A nanobody against a thyroglobulin type-1 domain

The nanobody covered a surface made mostly of loops on a thyroglobulin type-1 domain-containing protein from Percomorphaceae. This surface offered a pair of aspartates, a hydrophobic patch, a threonine-bearing loop with accessible backbone, and a stretch containing prolines. All structures and binding effects described here were computed, not measured.

Target sequence: LNTVSVLLTTSTCFHTRPKTPCEHHKERAQATGSQGYPVAGAYVPQCDADGLYIPLQCHTSTGYCWCVNKDGQERAGTRTPPGSQPKDCVKPGETVGFR

Starting nanobody: QVQLQESGGGLVQPGGSLRLSCAASGLTSVLYMMSWYRQAPGKERELVATTMNEGGFIQYADSVKGRFTISRDNAKNTVSLQMNSLKPEDTAVYYCNLLALDRYSVKSYWGQGTQVTVSS

Backbone model:
Amino acid sequence: LNTVSVLLTTSTCFHTRPKTPCEHHKERAQATGSQGYPVAGAYVPQCDADGLYIPLQCHTSTGYCWCVNKDGQERAGTRTPPGSQPKDCVKPGETVGFR
Amino acid sequence: QVQLQESGGGLVQPGGSLRLSCAASGLTSVLYMMSWYRQAPGKERELVATTMNEGGFIQYADSVKGRFTISRDNAKNTVSLQMNSLKPEDTAVYYCNLLALDRYSVKSYWGQGTQVTVSS
């Protein structure tokens, strides 16, 4: 009762999982500037409900989108300009060049 | 199962105004785009305006810039299109579109369309 109850009590104090790298990245991107104001136009990563990078990332002030790996690193050749259909990043990558 | 509810179409004289609205329900995606498309008789469907559920990105077709304004209400997952200075050329069925961007796919959802008619 004593030790087990204390552990269960402390476990219930943490209803959320630790922040993921994507969530830390998002928090840092949303942090206010040195003068207490948001950084206008900054890229803010999109993380899913599990805290993972969604495979398609967008810069939501400009409309550019690109594919990322699970570490949030951009896959070359996937960036789409505003107004273009975003890529389907979960398909096997389109092979650039000759078949 | 995302559902889109459109409203606000109708008949209006040239120079008049209408406001279209589109509300999304059943949406769980972290990032999505909401857009208005239109299709006039005998023409292909064309993008009119688009925005995302976050950030400041907005894009308009050249033919409507300065006359149409897209806006969003994130609390209601609603996008609106304020259409001013309407011309006969704006006559079309207007469709709400939502692109849901999540881990597994980009999924597209369409409303049933609302008629806008600009006529004397």

Numbering runs sequentially along each chain rather than following an antibody scheme, and every edit was to the binder. Initially, Leu31 in CDR1 lay against target Gln46, Ile54 and Cys58. CDR2 ran alongside target Thr60, while CDR3 reached target Asp48, Asp50, Leu56 and Pro86. Each variant was made from the best design so far and compared with it.

The first edit, L99H, replaced a CDR3 leucine that rested on target Pro86. Predicted affinity was about the same, and the edit was set aside. Histidine only grazed target Gln85 and Pro86, but binder Met33 and Leu101 gained contact with that proline, perhaps compensating.

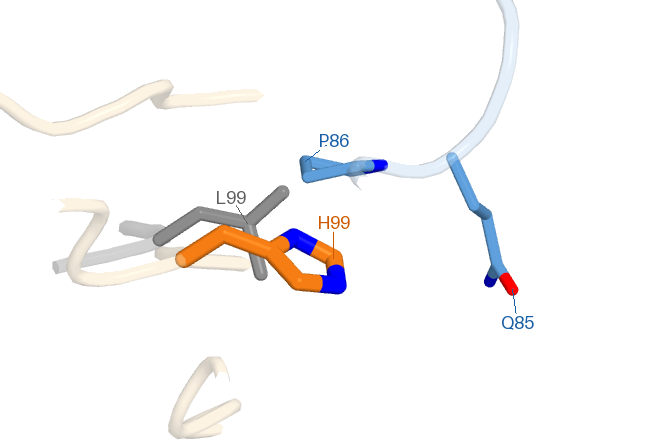
L99H near target Gln85 and Pro86, with the old side chain gray, the new one orange and target residues blue. In every panel, a dashed line is a polar contact in that particular model; the text counts only contacts that most of the models share.

G56Q added a side chain to a CDR2 glycine whose backbone hydrogen-bonded to that of target Thr60. The prediction hardly moved, so glycine stayed. Glutamine kept the backbone bond and also bonded to target Ser61, possibly gaining little over its bonds to water.

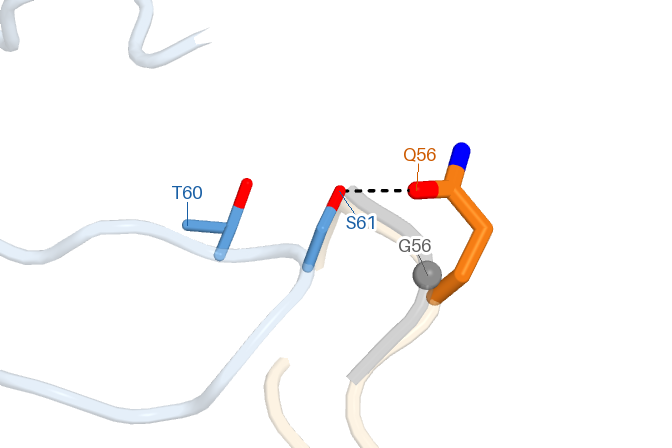
G56Q near target Thr60 and Ser61.

In CDR1, V30M lengthened a valine that just brushed target Cys47. This variant came out behind in the prediction and was dropped. It could not be placed reliably on the target; a long, flexible methionine may have fitted less well than compact valine.

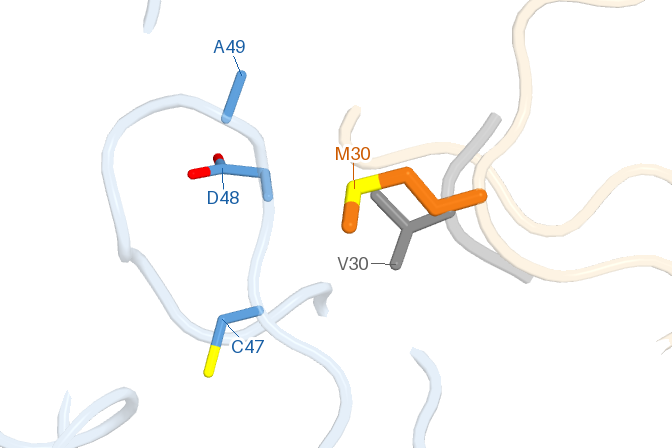
V30M beside target Cys47, Asp48 and Ala49.

L101R exchanged the CDR3 leucine lying against target Leu56 for a charged residue. Predicted affinity held level, and leucine was retained. The binder sat differently, with Arg101 forming salt bridges to target Asp48 and Asp50 and touching target Leu52. The acidic patch probably attracted the new charge, trading one arrangement for a comparable one.

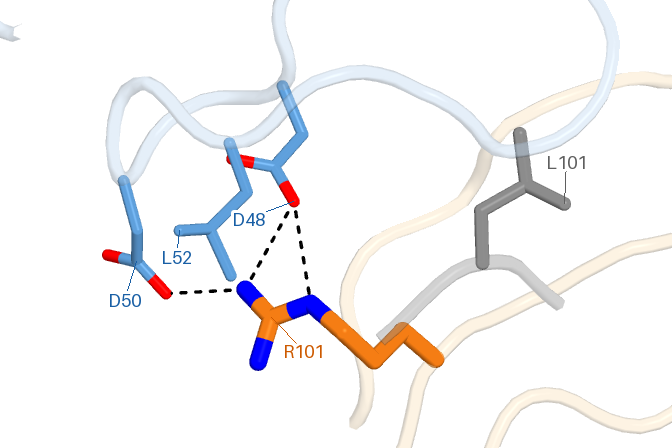
L101R near target Asp48, Asp50 and Leu52, with the old binder overlaid on the new pose.

D102T removed a charge from CDR3, where the aspartate had skimmed target Ile54 and Pro55. The variant roughly tied in the prediction and was not kept. Threonine remained peripheral, but the binder shifted. Its Gly56 and Phe57 lost their backbone bonds to target Thr60, while Phe57 met target Cys58 and Cys65 and binder Tyr37 met target Gln85. These changes may have cancelled out.

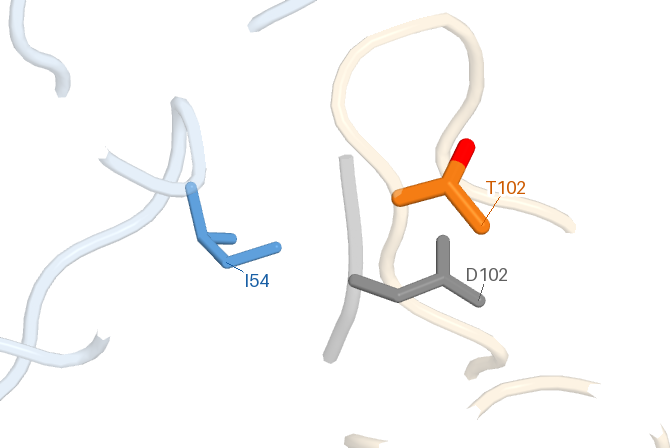
D102T beside target Ile54.

E54R and F57D came together in CDR2. Binder Glu54 had leaned on target Thr60, while Phe57 had bonded to that threonine's backbone and covered target Ser61, Thr62, Gly63 and Pro82. Predicted affinity decreased, and both edits were discarded. No dependable pose emerged. Replacing a broad aromatic surface with a small charge was a plausible cause, but neither edit was tested alone.

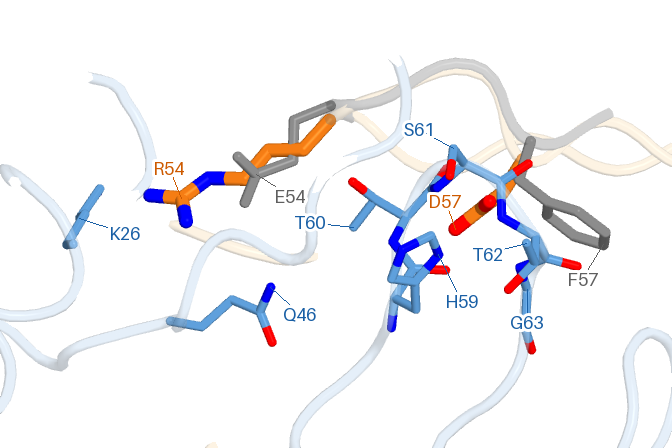
E54R and F57D overlaid on the earlier pose, near target His59, Thr60, Ser61, Thr62 and Gly63.

G56S and L101I changed the glycine bonded to target Thr60 and the leucine touching target Leu56. The pair came out ahead in the prediction, giving a new best design so far. Both contacts persisted, and binder Val30 gained packing against target Gln46. Serine may have steadied CDR2, or isoleucine may have suited the hydrophobic patch better; their contributions could not be separated.

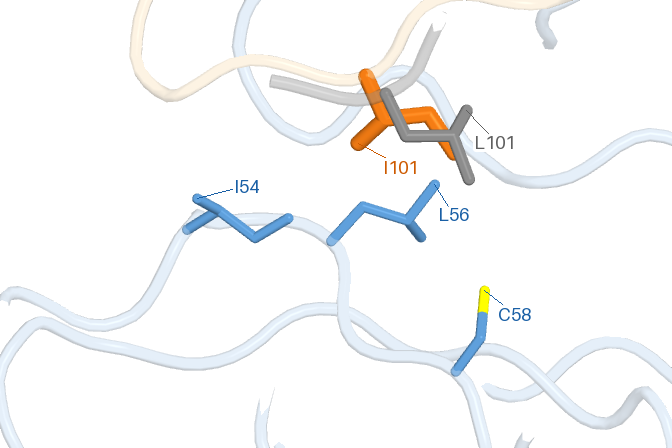
L101I among target Ile54, Leu56 and Cys58.

R103T shortened a CDR3 arginine that, in this design, formed a salt bridge with target Asp48 and lay across target Leu52 and Pro55. Predicted affinity decreased, so arginine stayed. Threonine still hydrogen-bonded to the aspartate, but probably could not make up for the lost charge and reach. Binder Val30 also lost contact with target Asp48.

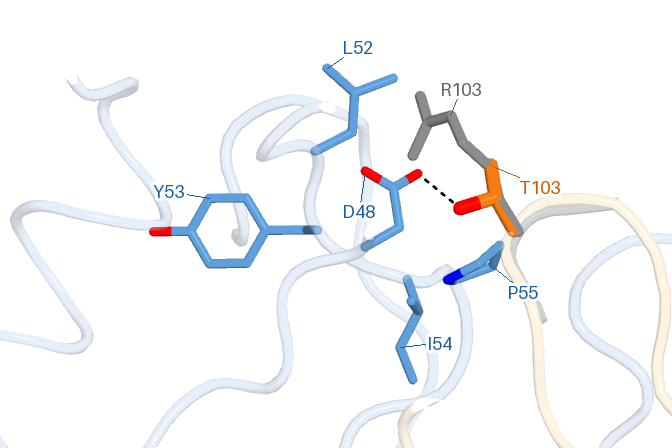
R103T near target Asp48, Leu52 and Pro55.

R103I put a hydrocarbon side chain in place of the same salt-bridging arginine. The variant fell far behind in the prediction and was dropped. Its placement was uncertain. Isoleucine can offer an aspartate neither a charge nor a side-chain hydrogen bond, which may explain why it fared worse than threonine.

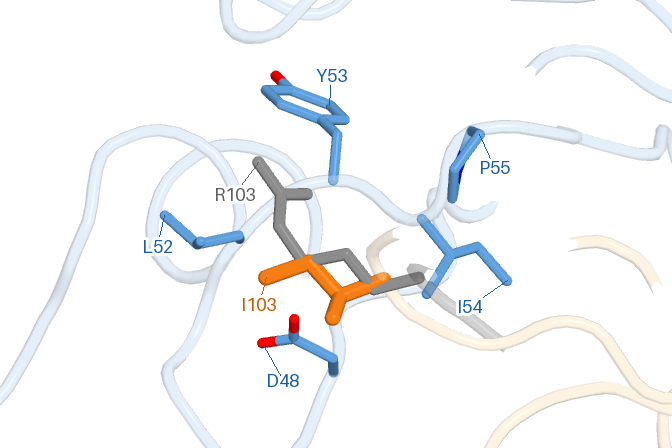
R103I near target Asp48, Leu52 and Pro55.

G55L added bulk at a CDR2 glycine that lightly touched target Thr60. A large decrease in predicted affinity followed, and glycine was kept. The modelling found no convincing complex. Leucine may have crowded the target loop or disturbed a turn that needed glycine's backbone freedom.

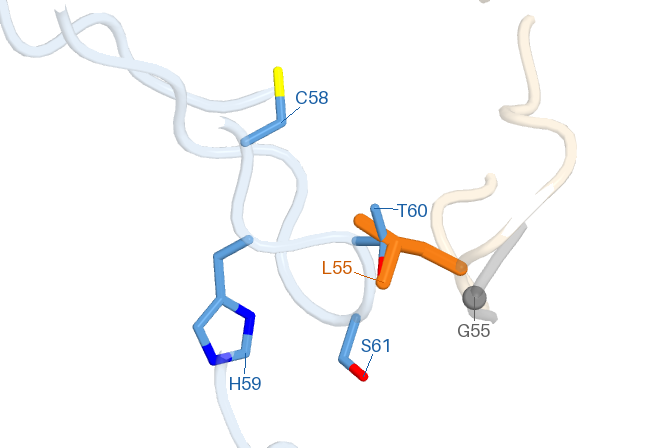
G55L overlaid on the earlier pose, near target Cys58, His59, Thr60 and Ser61.

Y104L replaced a CDR3 tyrosine in glancing contact with target Val90. It came out behind in the prediction and was not adopted. Leucine made a similarly faint contact, while binder Leu31 gained target Ile54 and binder Val30 lost target Asp48. These small changes did not clearly explain the result.

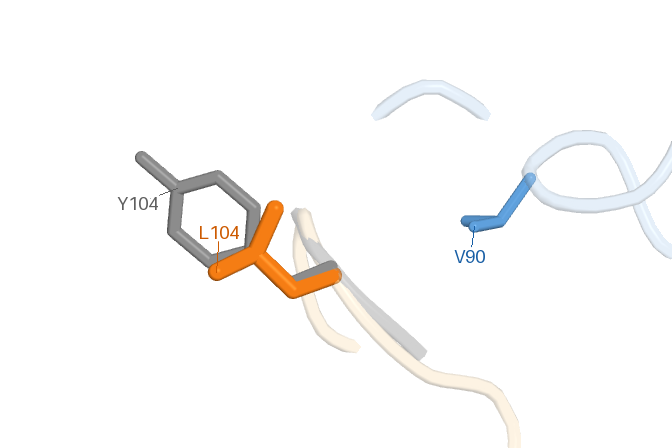
Y104L beside target Val90.

G55A added only a methyl group to the glycine at the edge of target Thr60. Predicted affinity decreased sharply, and glycine again stayed. The variant had no trustworthy pose. Since small alanine and bulky leucine were both costly, this position probably required a backbone shape or a close fit available only to glycine.

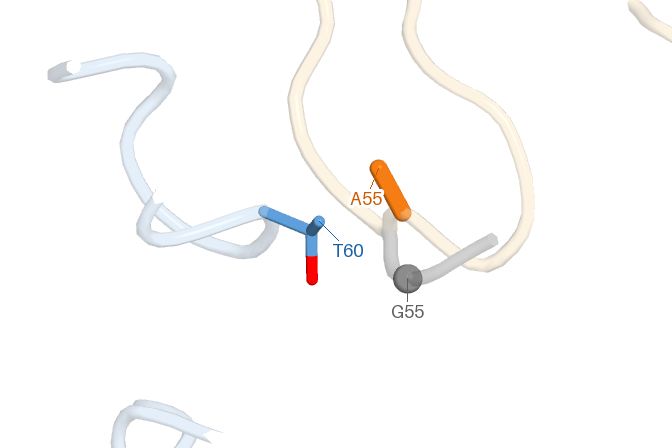
G55A beside target Thr60.

L99H was then tried on the design carrying Ser56 and Ile101, where the leucine contacted target Pro86 and Val96. This time predicted affinity increased, and the edit was carried forward. His99 rested on target Pro86, joined by binder Ile101 and Val106, although contacts with target Val96 and Phe98 were lost. Flat rings often pair well with proline, and the earlier edits may have let histidine settle against a residue it had previously only grazed.

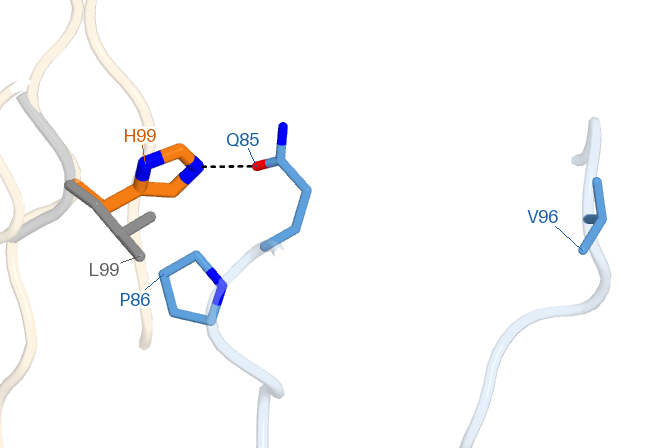
L99H near target Gln85, Pro86 and Val96.

E54N and H99V altered the glutamate on target Thr60 and the new histidine on target Pro86. Together they came out far behind in the prediction, and neither was kept. The binder could not be positioned with confidence. Losing the ring against the proline may have mattered, although the asparagine could also have been responsible.

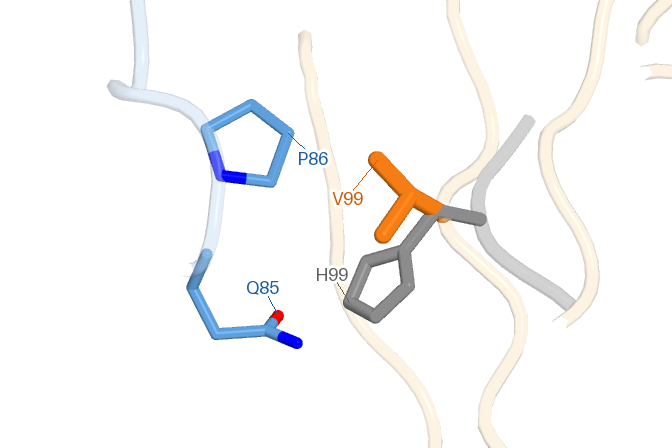
H99V near target Gln85 and Pro86.

V30G removed a side chain that now lay against target Gln46 and Asp48, while D102T again replaced the aspartate bordering target Ile54 and Pro55. Predicted affinity decreased greatly, and the pair was discarded. Gly30 made no lasting contact, Thr102 stayed marginal, and binder Glu54 lost its packing on target Thr60. Because D102T alone had been neutral in the starting design, the missing valine seemed the likelier cause, though it was not isolated.

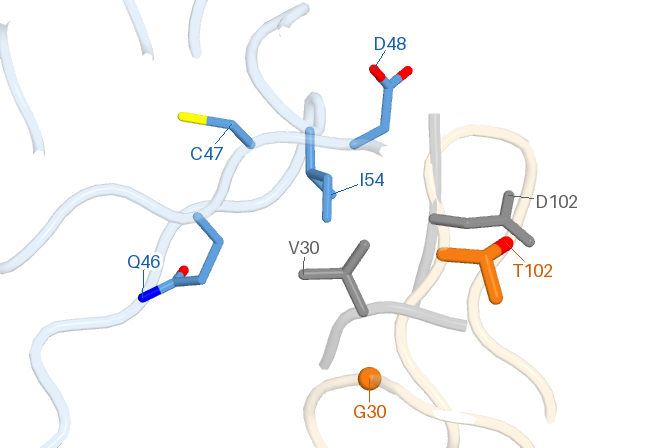
V30G and D102T near target Gln46, Cys47, Asp48 and Ile54.

N53D introduced a negative charge at a CDR2 asparagine with no consistent target contact. The prediction put this variant behind, so asparagine remained. Aspartate made no regular contact either, and binder Val30 gained target Ile54. The contacts left the decrease unexplained.

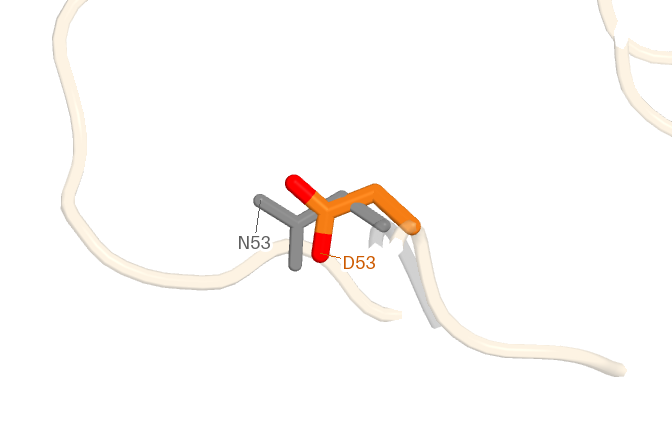
N53D, with no target residue close enough to be drawn.

S105G removed the side chain of a CDR3 serine that brushed target Asp88. Predicted affinity increased, making this the best design so far. Glycine lightly touched target Asp88 and Val90. Binder Val30 gained target Ile54, while binder Arg103 lost its packing against target Leu52 and Pro55. With so little direct contact, the benefit may have come from a more relaxed CDR3 shape.

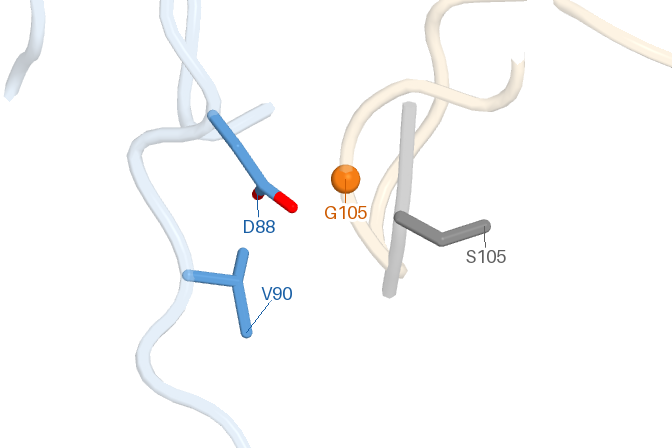
S105G near target Asp88 and Val90.

E54G and I58E changed the CDR2 glutamate resting on target Thr60 and an isoleucine without stable target contact. Predicted affinity was essentially unchanged, and the edits were not taken up. Glu58 stayed off the interface. The backbones of binder Gly54 and Gly55 hydrogen-bonded to target Thr60, and that of binder Ser56 to target Ser61. In CDR1, Leu31 gained target Ile54, but binder Val30 lost target Gln46 and Asp48, perhaps offsetting the gains.

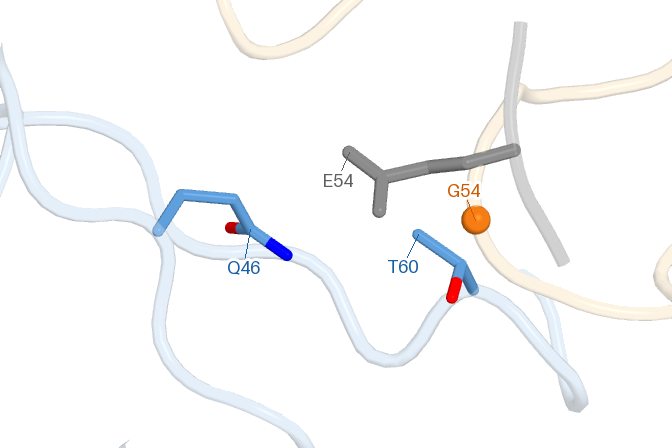
E54G from the paired edit, with target Gln46 and Thr60.

E54G alone removed the same glutamate from beside target Thr60. It too finished about level in the prediction and was set aside. The same contacts appeared and disappeared, suggesting that glycine had driven the rearrangement and that I58E had contributed little.

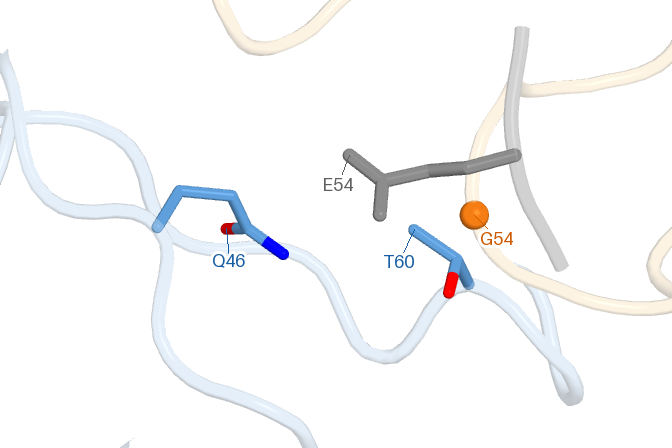
E54G alone, with target Gln46 and Thr60.

The best design overall carried G56S, L99H, L101I and S105G. It came out far ahead of the starting nanobody in the prediction, with a confidently modelled interface.

Final nanobody: QVQLQESGGGLVQPGGSLRLSCAASGLTSVLYMMSWYRQAPGKERELVATTMNEGSFIQYADSVKGRFTISRDNAKNTVSLQMNSLKPEDTAVYYCNLHAIDRYGVKSYWGQGTQVTVSS

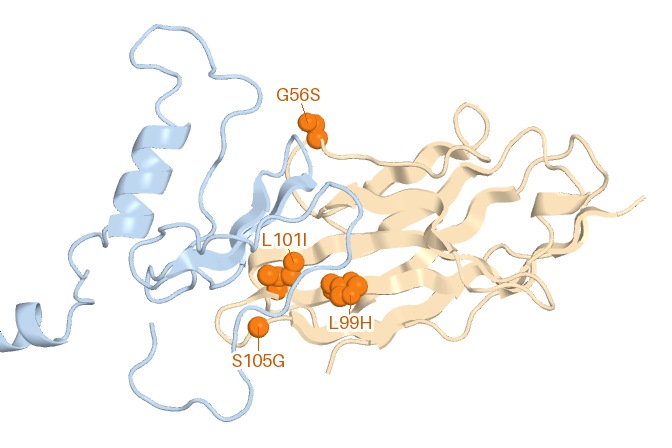
The final complex, with the target pale blue, the binder pale orange and side chains that differ from the start as orange spheres.

Against this target, the predictions favored a binder that engaged the surface with all three CDRs. The target's Asp48 and Asp50 were best met by the long, positive side chain of binder Arg103. Target Pro86 suited the ring of binder His99, surrounded by hydrophobic Met33, Ile101 and Val106, with Ile101 also covering target Leu56; histidine helped only once G56S and L101I were present. The target's Thr60 loop took backbone hydrogen bonds from binder Ser56 and Phe57, with packing from Met52 and the Phe57 ring. Near target Gln46, the favored binder residues were aliphatic Val30 and Leu31.

The predictions also favored glycine at binder positions 55 and 105, and keeping Asn53 and Tyr104 despite their scant direct contact. They argued against adding a side chain at 55, neutralizing 103, or lengthening or removing the side chain at 30, and less certainly against an acid at 57. Extra hydrogen bonds around target Thr60 and Ser61 brought no net predicted gain.